User: The target is pyridoxamine 5'-phosphate oxidase from Actinomycetes.

Target sequence: MSVKVDLDRLSGTLADFTFAYLVTVGDDFRAHTVAVSPVLSGGTFDVGPVGNGTRRNTSAHPDVTLVWPPHDPGGHSLIVDGRGRVDGDAVTVTPVGAVLHRPAPT

Starting nanobody: QVQLQESGGGLVQAGGSLRLSCAASGYTVSFKLSGWYRQAPGKEREFVAAISLSGSTKYADSVKGRFTISRDNAKNTVYLQMNSLKPEDTAVYYCAAASLGPNPGTYWGQGTQVTVSS

Backbone model:
Amino acid sequence: MSVKVDLDRLSGTLADFTFAYLVTVGDDFRAHTVAVSPVLSGGTFDVGPVGNGTRRNTSAHPDVTLVWPPHDPGGHSLIVDGRGRVDGDAVTVTPVGAVLHRPAPT
Amino acid sequence: QVQLQESGGGLVQAGGSLRLSCAASGYTVSFKLSGWYRQAPGKEREFVAAISLSGSTKYADSVKGRFTISRDNAKNTVYLQMNSLKPEDTAVYYCAAASLGPNPGTYWGQGTQVTVSS
Repeated sequence: MSVKVDLDRLSGTLADFTFAYLVTVGDDFRAHTVAVSPVLSGGTFDVGPVGNGTRRNTSAHPDVTLVWPPHDPGGHSLIVDGRGRVDGDAVTVTPVGAVLHRPAPT
Repeated sequence: QVQLQESGGGLVQAGGSLRLSCAASGYTVSFKLSGWYRQAPGKEREFVAAISLSGSTKYADSVKGRFTISRDNAKNTVYLQMNSLKPEDTAVYYCAAASLGPNPGTYWGQGTQVTVSS
């Protein structure tokens, strides 16, 4: 279940979240996930330094996703789809869309 | 639920051309990456080509200049145009797609045989 988040309201929405996972894809079509602490500045996330595999994936396949898990059990995840860029050891992500997502009740 | 189905494989003489298609069916998710792998007998699967949702493409060095990947979003279909085929291109070609949403996933087709004769 997903609710769209306008990108210009993103910093307010982020106040309820702490850390994220950066999800990238390699040539093997497998998702690679690493924990990150992104900082939003000027409409772009500075994800900070990441490992070589994440940088390789991002350079090869720049459509990436950031996922902030729920702060509380049963809460929403914040999911930001964006375009990643490698700069040295670091990655930045320019958002293209965002949603609040909660798994359907079971 | 999501299925990928390849078509367009077959037998072709060296120097010839084939066009592979990969159609997605079931409930459609947005794939961040779609593409092709191939596997020759006795070898590991190898990357051939990929196209991202934004249209960026990547090719294995062995196929650059001969193969072209493209997509038709209206038909949920990805194509691999294979020109100047060589016997070394003989393999089963697999369509692949990746989603990176809240439930990331990798999807594979059943494969289509491409045989390039001398």

Model: Every structure and effect on binding here is a model's prediction, with nothing measured in the lab.

User: What does p.Lys58Trp do to the binder?

Model: Lys58, in CDR2, forms a salt bridge with target Asp27 and lies against target Ala60 and His61. The calculation strongly disfavors tryptophan. The variant cannot be placed reliably, probably because a bulky, neutral ring replaces the charged partner of Asp27.

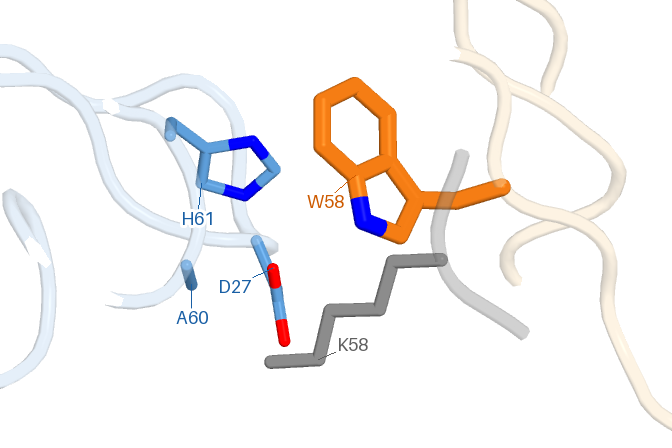
Binder p.Lys58Trp, with the old side chain gray, the new one orange, and target Asp27, Ala60 and His61 blue. Throughout, dashed lines are the polar contacts of just the one model drawn; some don't hold up in repeat predictions, and the text doesn't count them.

User: And p.Ser54His?

Model: Ser54, also in CDR2, hydrogen-bonds to target Asp63. The variant is a poorer predicted binder. Its position is uncertain; histidine may be too large to reproduce serine's bond.

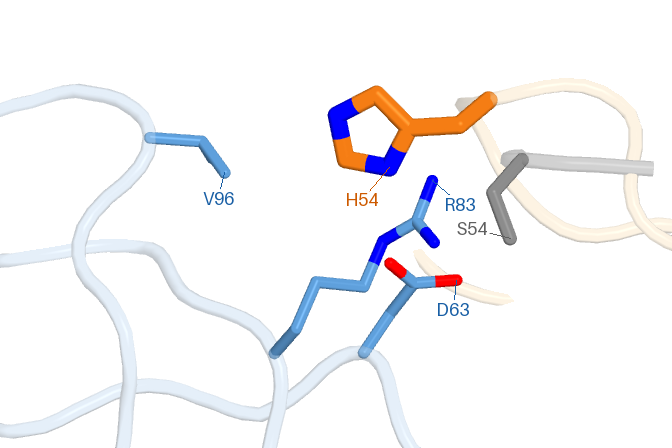
Binder p.Ser54His with target Asp63, Arg83 and Val96.

User: What about p.Ser52Arg?

Model: Ser52 makes another CDR2 hydrogen bond to target Asp63. Arginine is heavily disfavored by the calculation. No dependable complex emerges, suggesting that the long side chain does not fit despite its complementary charge.

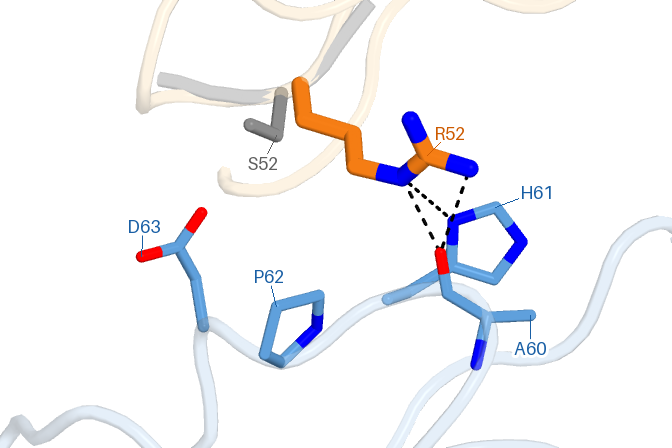
Binder p.Ser52Arg with target Ala60, His61, Pro62 and Asp63.

User: How does p.Lys58Arg fare?

Model: This again replaces the lysine paired with target Asp27. Predicted binding is about the same, so lysine stays. Arginine retains the salt bridge and the contacts with target Ala60 and His61, which, set beside tryptophan, suggests that positive charge matters here.

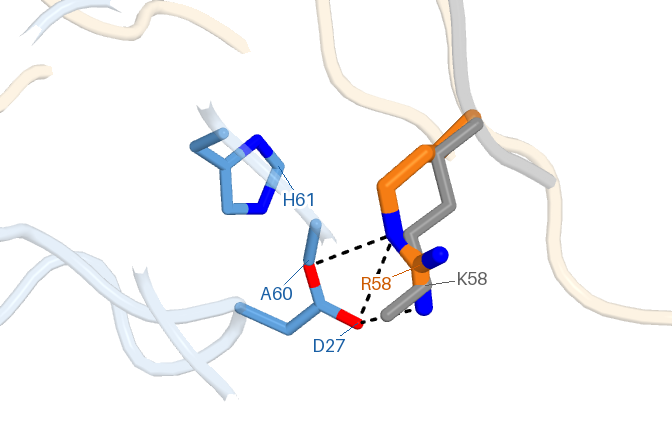
Binder p.Lys58Arg with target Asp27, Ala60 and His61.

User: What happens with p.Ala96Phe?

Model: Ala96, in CDR3, rests against target Phe29. Phenylalanine makes a far poorer predicted binder. There is no trustworthy placement, perhaps because the new ring claims the space that Phe29 needs.

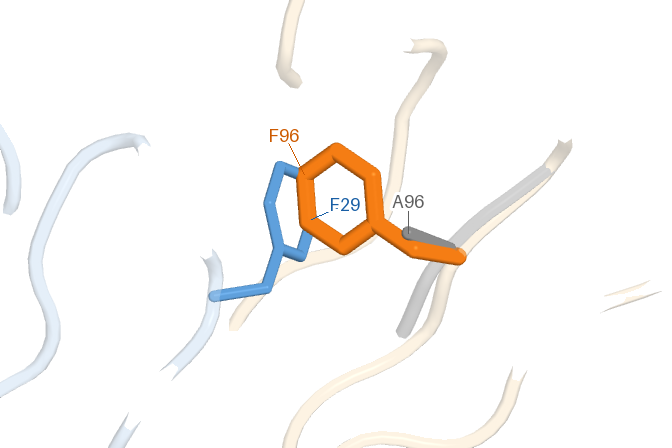
Binder p.Ala96Phe, overlaid on the working design's pose, with target Phe29.

User: And p.Gly35Asp?

Model: Gly35, in CDR1, just grazes target Phe29. The calculation disfavors this variant by a wide margin and finds no convincing arrangement. Aspartate probably crowds the ring, and its charge may repel target Asp27.

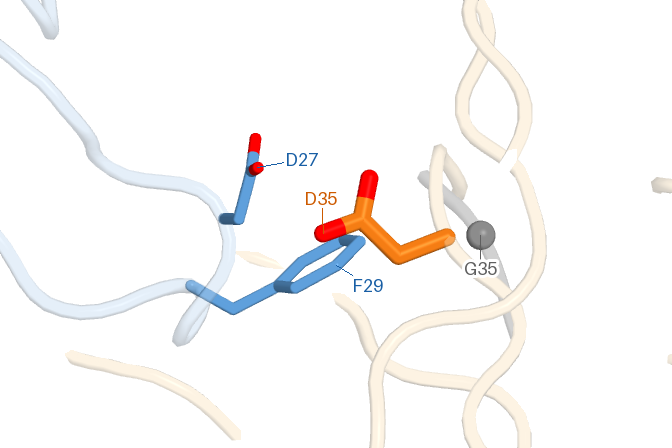
Binder p.Gly35Asp, overlaid on the working design's pose, with target Asp27 and Phe29.

User: What about its neighbor, p.Ser34Leu?

Model: Ser34 also has only marginal contact with target Phe29. The calculation has no real preference, and serine stays. Leucine hardly reaches the ring either, which may explain the tolerance. Elsewhere, binder Ala50 settles against Phe29 and binder Leu100 loses target Val25.

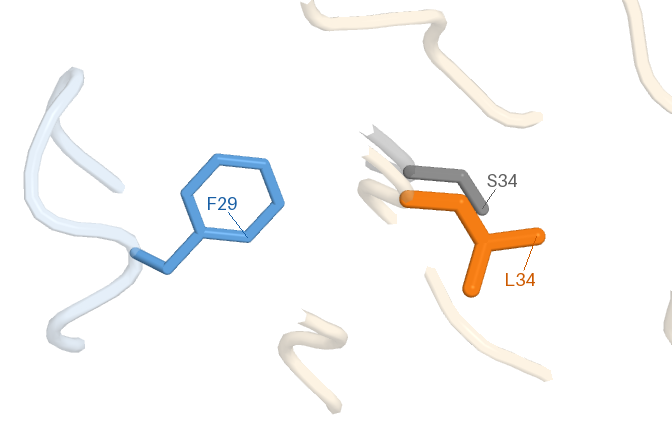
Binder p.Ser34Leu with target Phe29.

User: What does p.Ser99Thr do?

Model: Ser99, in CDR3, has no lasting target contact. The variant is a better predicted binder and becomes the working design. Threonine has no consistent partner either, but binder Leu100 trades target Val25 for Val64, and binder Pro102 trades target His101 for Val67. The branched side chain may adjust the loop, though the contacts do not establish why that helps.

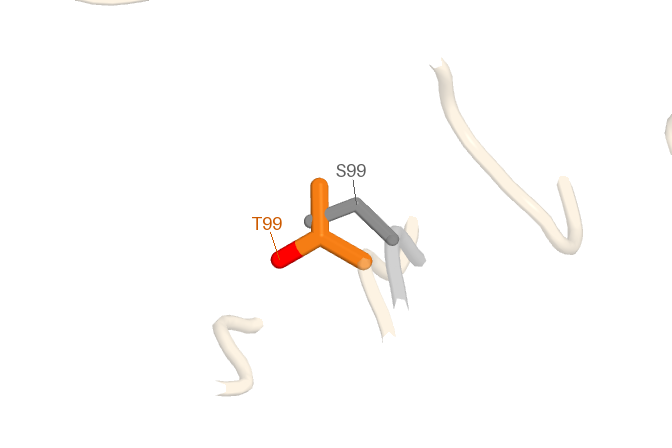
Binder p.Ser99Thr, with no target residue close enough to draw.

User: How about p.Gly35Ile + p.Gly101Glu?

Model: Gly35 skims target Phe29, while Gly101 in CDR3 brushes target Val23, Thr65 and Val67. The pair is strongly disfavored by the calculation. Its placement is unreliable; either site may lack room for a side chain. Crowding at binder position 35 would fit the aspartate result too.

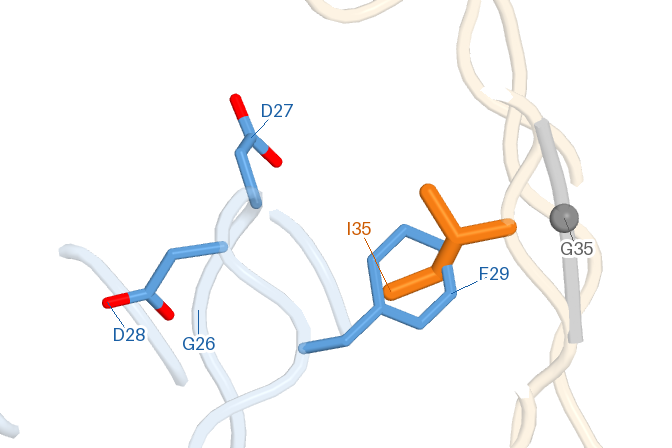
Binder p.Gly35Ile, overlaid on the working design's pose, with target Gly26, Asp27, Asp28 and Phe29.

User: And p.Leu33Ile + p.Ser54Val?

Model: Leu33, in CDR1, nestles against target Val25, Phe29 and His61, and Ser54 now hydrogen-bonds to target Asp63 and Arg83. This is a much poorer predicted binder, with no well-defined complex. Valine lacks serine's hydroxyl and isoleucine branches closer to the backbone than leucine, so either could be responsible.

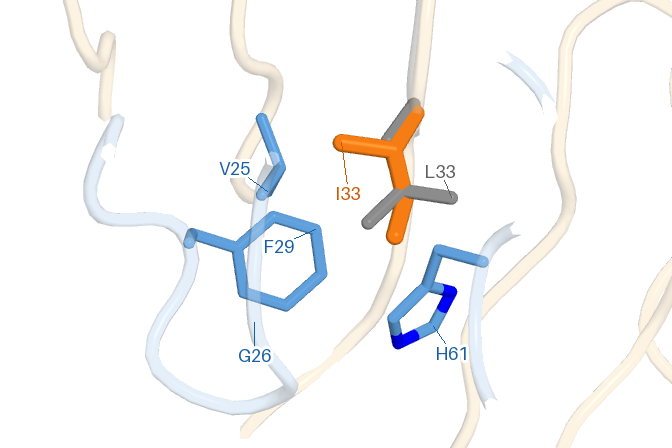
Binder p.Leu33Ile with target Val25, Gly26, Phe29 and His61.

User: What happens with p.Ser56Val?

Model: Ser56, in CDR2, hydrogen-bonds to target Arg83. The calculation strongly favors valine, which joins Thr99 in the working design. It sits against target Pro62, and binder Leu53 gains a backbone hydrogen bond to target Asp63. Nonpolar contact with the proline ring and a better-seated loop plausibly outweigh the lost bond.

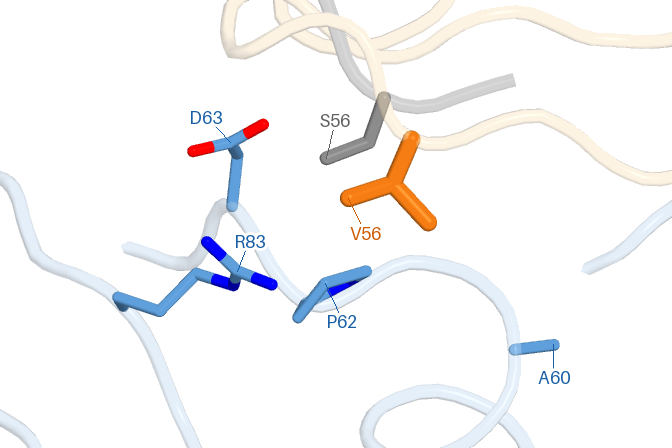
Binder p.Ser56Val with target Ala60, Pro62, Asp63 and Arg83.

User: What about p.Lys32Arg?

Model: Lys32, in CDR1, lies along target Asp63 and Asp81, forming a salt bridge with the latter. Predicted binding is essentially unchanged, so lysine remains. Arginine touches both aspartates but exchanges the bridge for hydrogen bonds to the backbone of target Val64 and Gly82, while binder Tyr37 picks up target Asp28. Gains and losses may cancel.

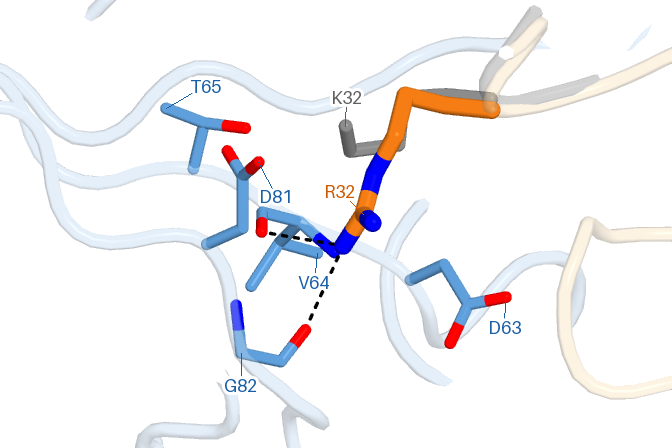
Binder p.Lys32Arg with target Asp63, Val64, Thr65, Asp81 and Gly82.

User: How does p.Ser52Gly + p.Pro102Leu fare?

Model: Ser52 touches and hydrogen-bonds to target Asp63; Pro102, in CDR3, meets target Val67 and Ile79. The variant is favored by the calculation, and both replacements enter the working design. Gly52 scarcely reaches Asp63, Leu102 keeps proline's partners and adds target His101, and binder Lys32 gains a hydrogen bond to target Thr65. Leucine may cover this largely nonpolar patch better, but the pair does not separate the two effects.

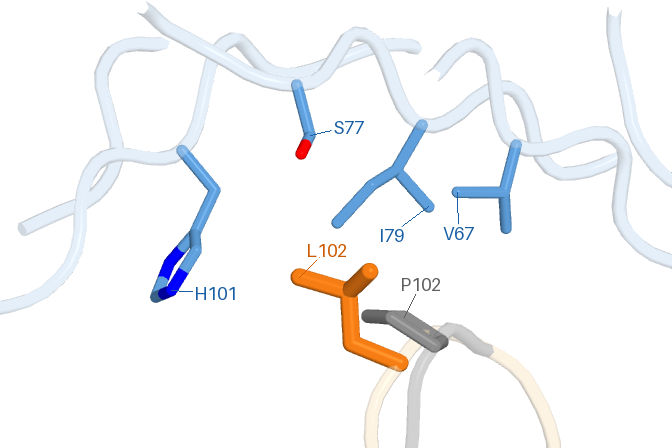
Binder p.Pro102Leu with target Val67, Ser77, Ile79 and His101.

User: And p.Ala50Val?

Model: Ala50, in CDR2, makes glancing contact with target Phe29 and His61. Valine gives a far poorer predicted binder. The complex is no longer confidently modelled, suggesting that even two extra methyl groups overfill this spot.

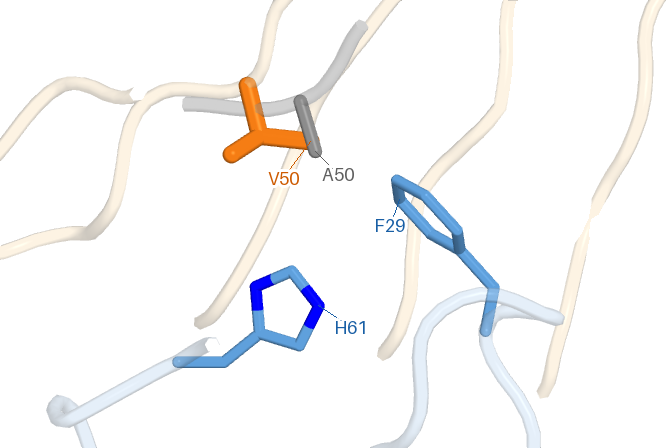
Binder p.Ala50Val with target Phe29 and His61.

User: What does p.Ser30Asp + p.Asn103Ser do?

Model: Neither Ser30 in CDR1 nor Asn103 in CDR3 consistently touches the target. The calculation rates the variant about level, and the working design stands. The new residues also lack steady partners, which probably explains this, although the bond from binder Lys32 to target Thr65 disappears.

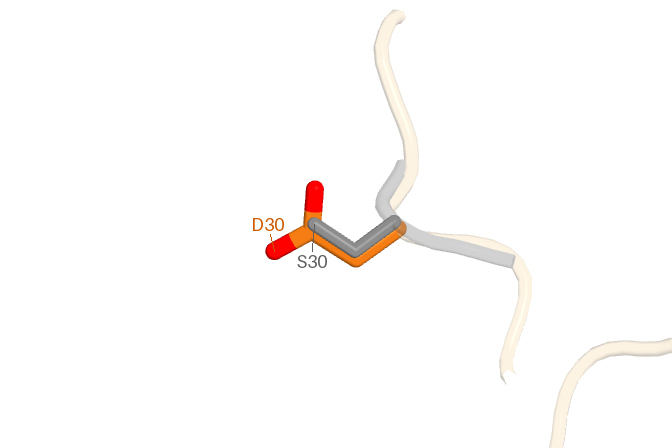
Binder p.Ser30Asp, with no target residue near enough to show.

User: What about p.Ser30Asp + p.Gly52Ser?

Model: Ser30 has no stable target partner, and Gly52 only brushes target Asp63. Predicted binding hardly moves, so neither replacement is kept. Asp30 finds no partner, Ser52 recovers its contact and hydrogen bond with Asp63, and binder Lys32 again loses its bond to target Thr65. Glycine and serine thus seem similarly acceptable at position 52. That points to Leu102 as the source of the earlier gain, though the accompanying Asp30 leaves some doubt.

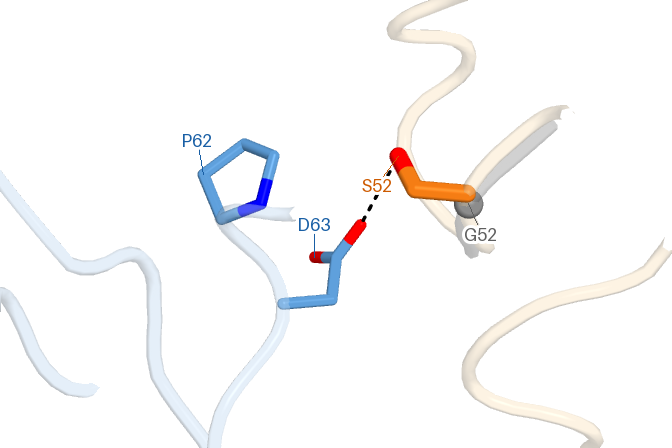
Binder p.Gly52Ser with target Pro62 and Asp63.

User: Which design comes out best overall?

Model: The one carrying p.Ser52Gly + p.Ser56Val + p.Ser99Thr + p.Pro102Leu. It is a far better predicted binder than the starting nanobody, and its interface is modelled with confidence.

Final sequence: QVQLQESGGGLVQAGGSLRLSCAASGYTVSFKLSGWYRQAPGKEREFVAAIGLSGVTKYADSVKGRFTISRDNAKNTVYLQMNSLKPEDTAVYYCAAATLGLNPGTYWGQGTQVTVSS

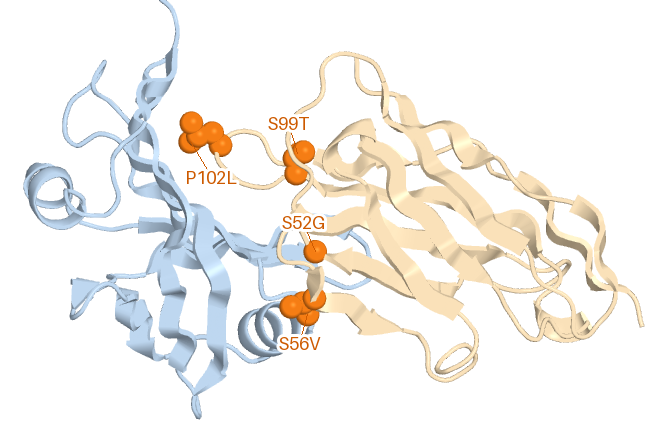
The whole final complex, with the target pale blue, the binder pale orange, and side chains that differ from the start as orange spheres.

User: So what does this target want from a binder?

Model: The predictions favor a snug enclosure for target Phe29. Binder Leu33 and framework residues Tyr37 and Phe47 supply large nonpolar surfaces, Ala96 and Ala98 supply small ones, and Thr106 touches the residue and hydrogen-bonds to its backbone.

For the target's aspartates, they favor positive or hydrogen-bonding partners. Binder Lys58 pairs with target Asp27 and binder Lys32 with target Asp81, with arginine about equivalent at either site. Target Asp63 bonds to binder Ser54 and the backbone of binder Leu53, with a small glycine or serine at position 52.

They also favor aliphatic side chains against the target's nonpolar patches: binder Val56 on target Pro62, binder Leu100 on target Val23, Thr24 and Ala31, and probably binder Leu102 on target Val67, Ile79 and His101. Threonine at binder position 99 appears to help indirectly.

The predictions argue against tryptophan at binder position 58, large side chains at 52 or 54, and added bulk at 35, 50 or 96, where the small residues seem to leave just enough room for target Phe29.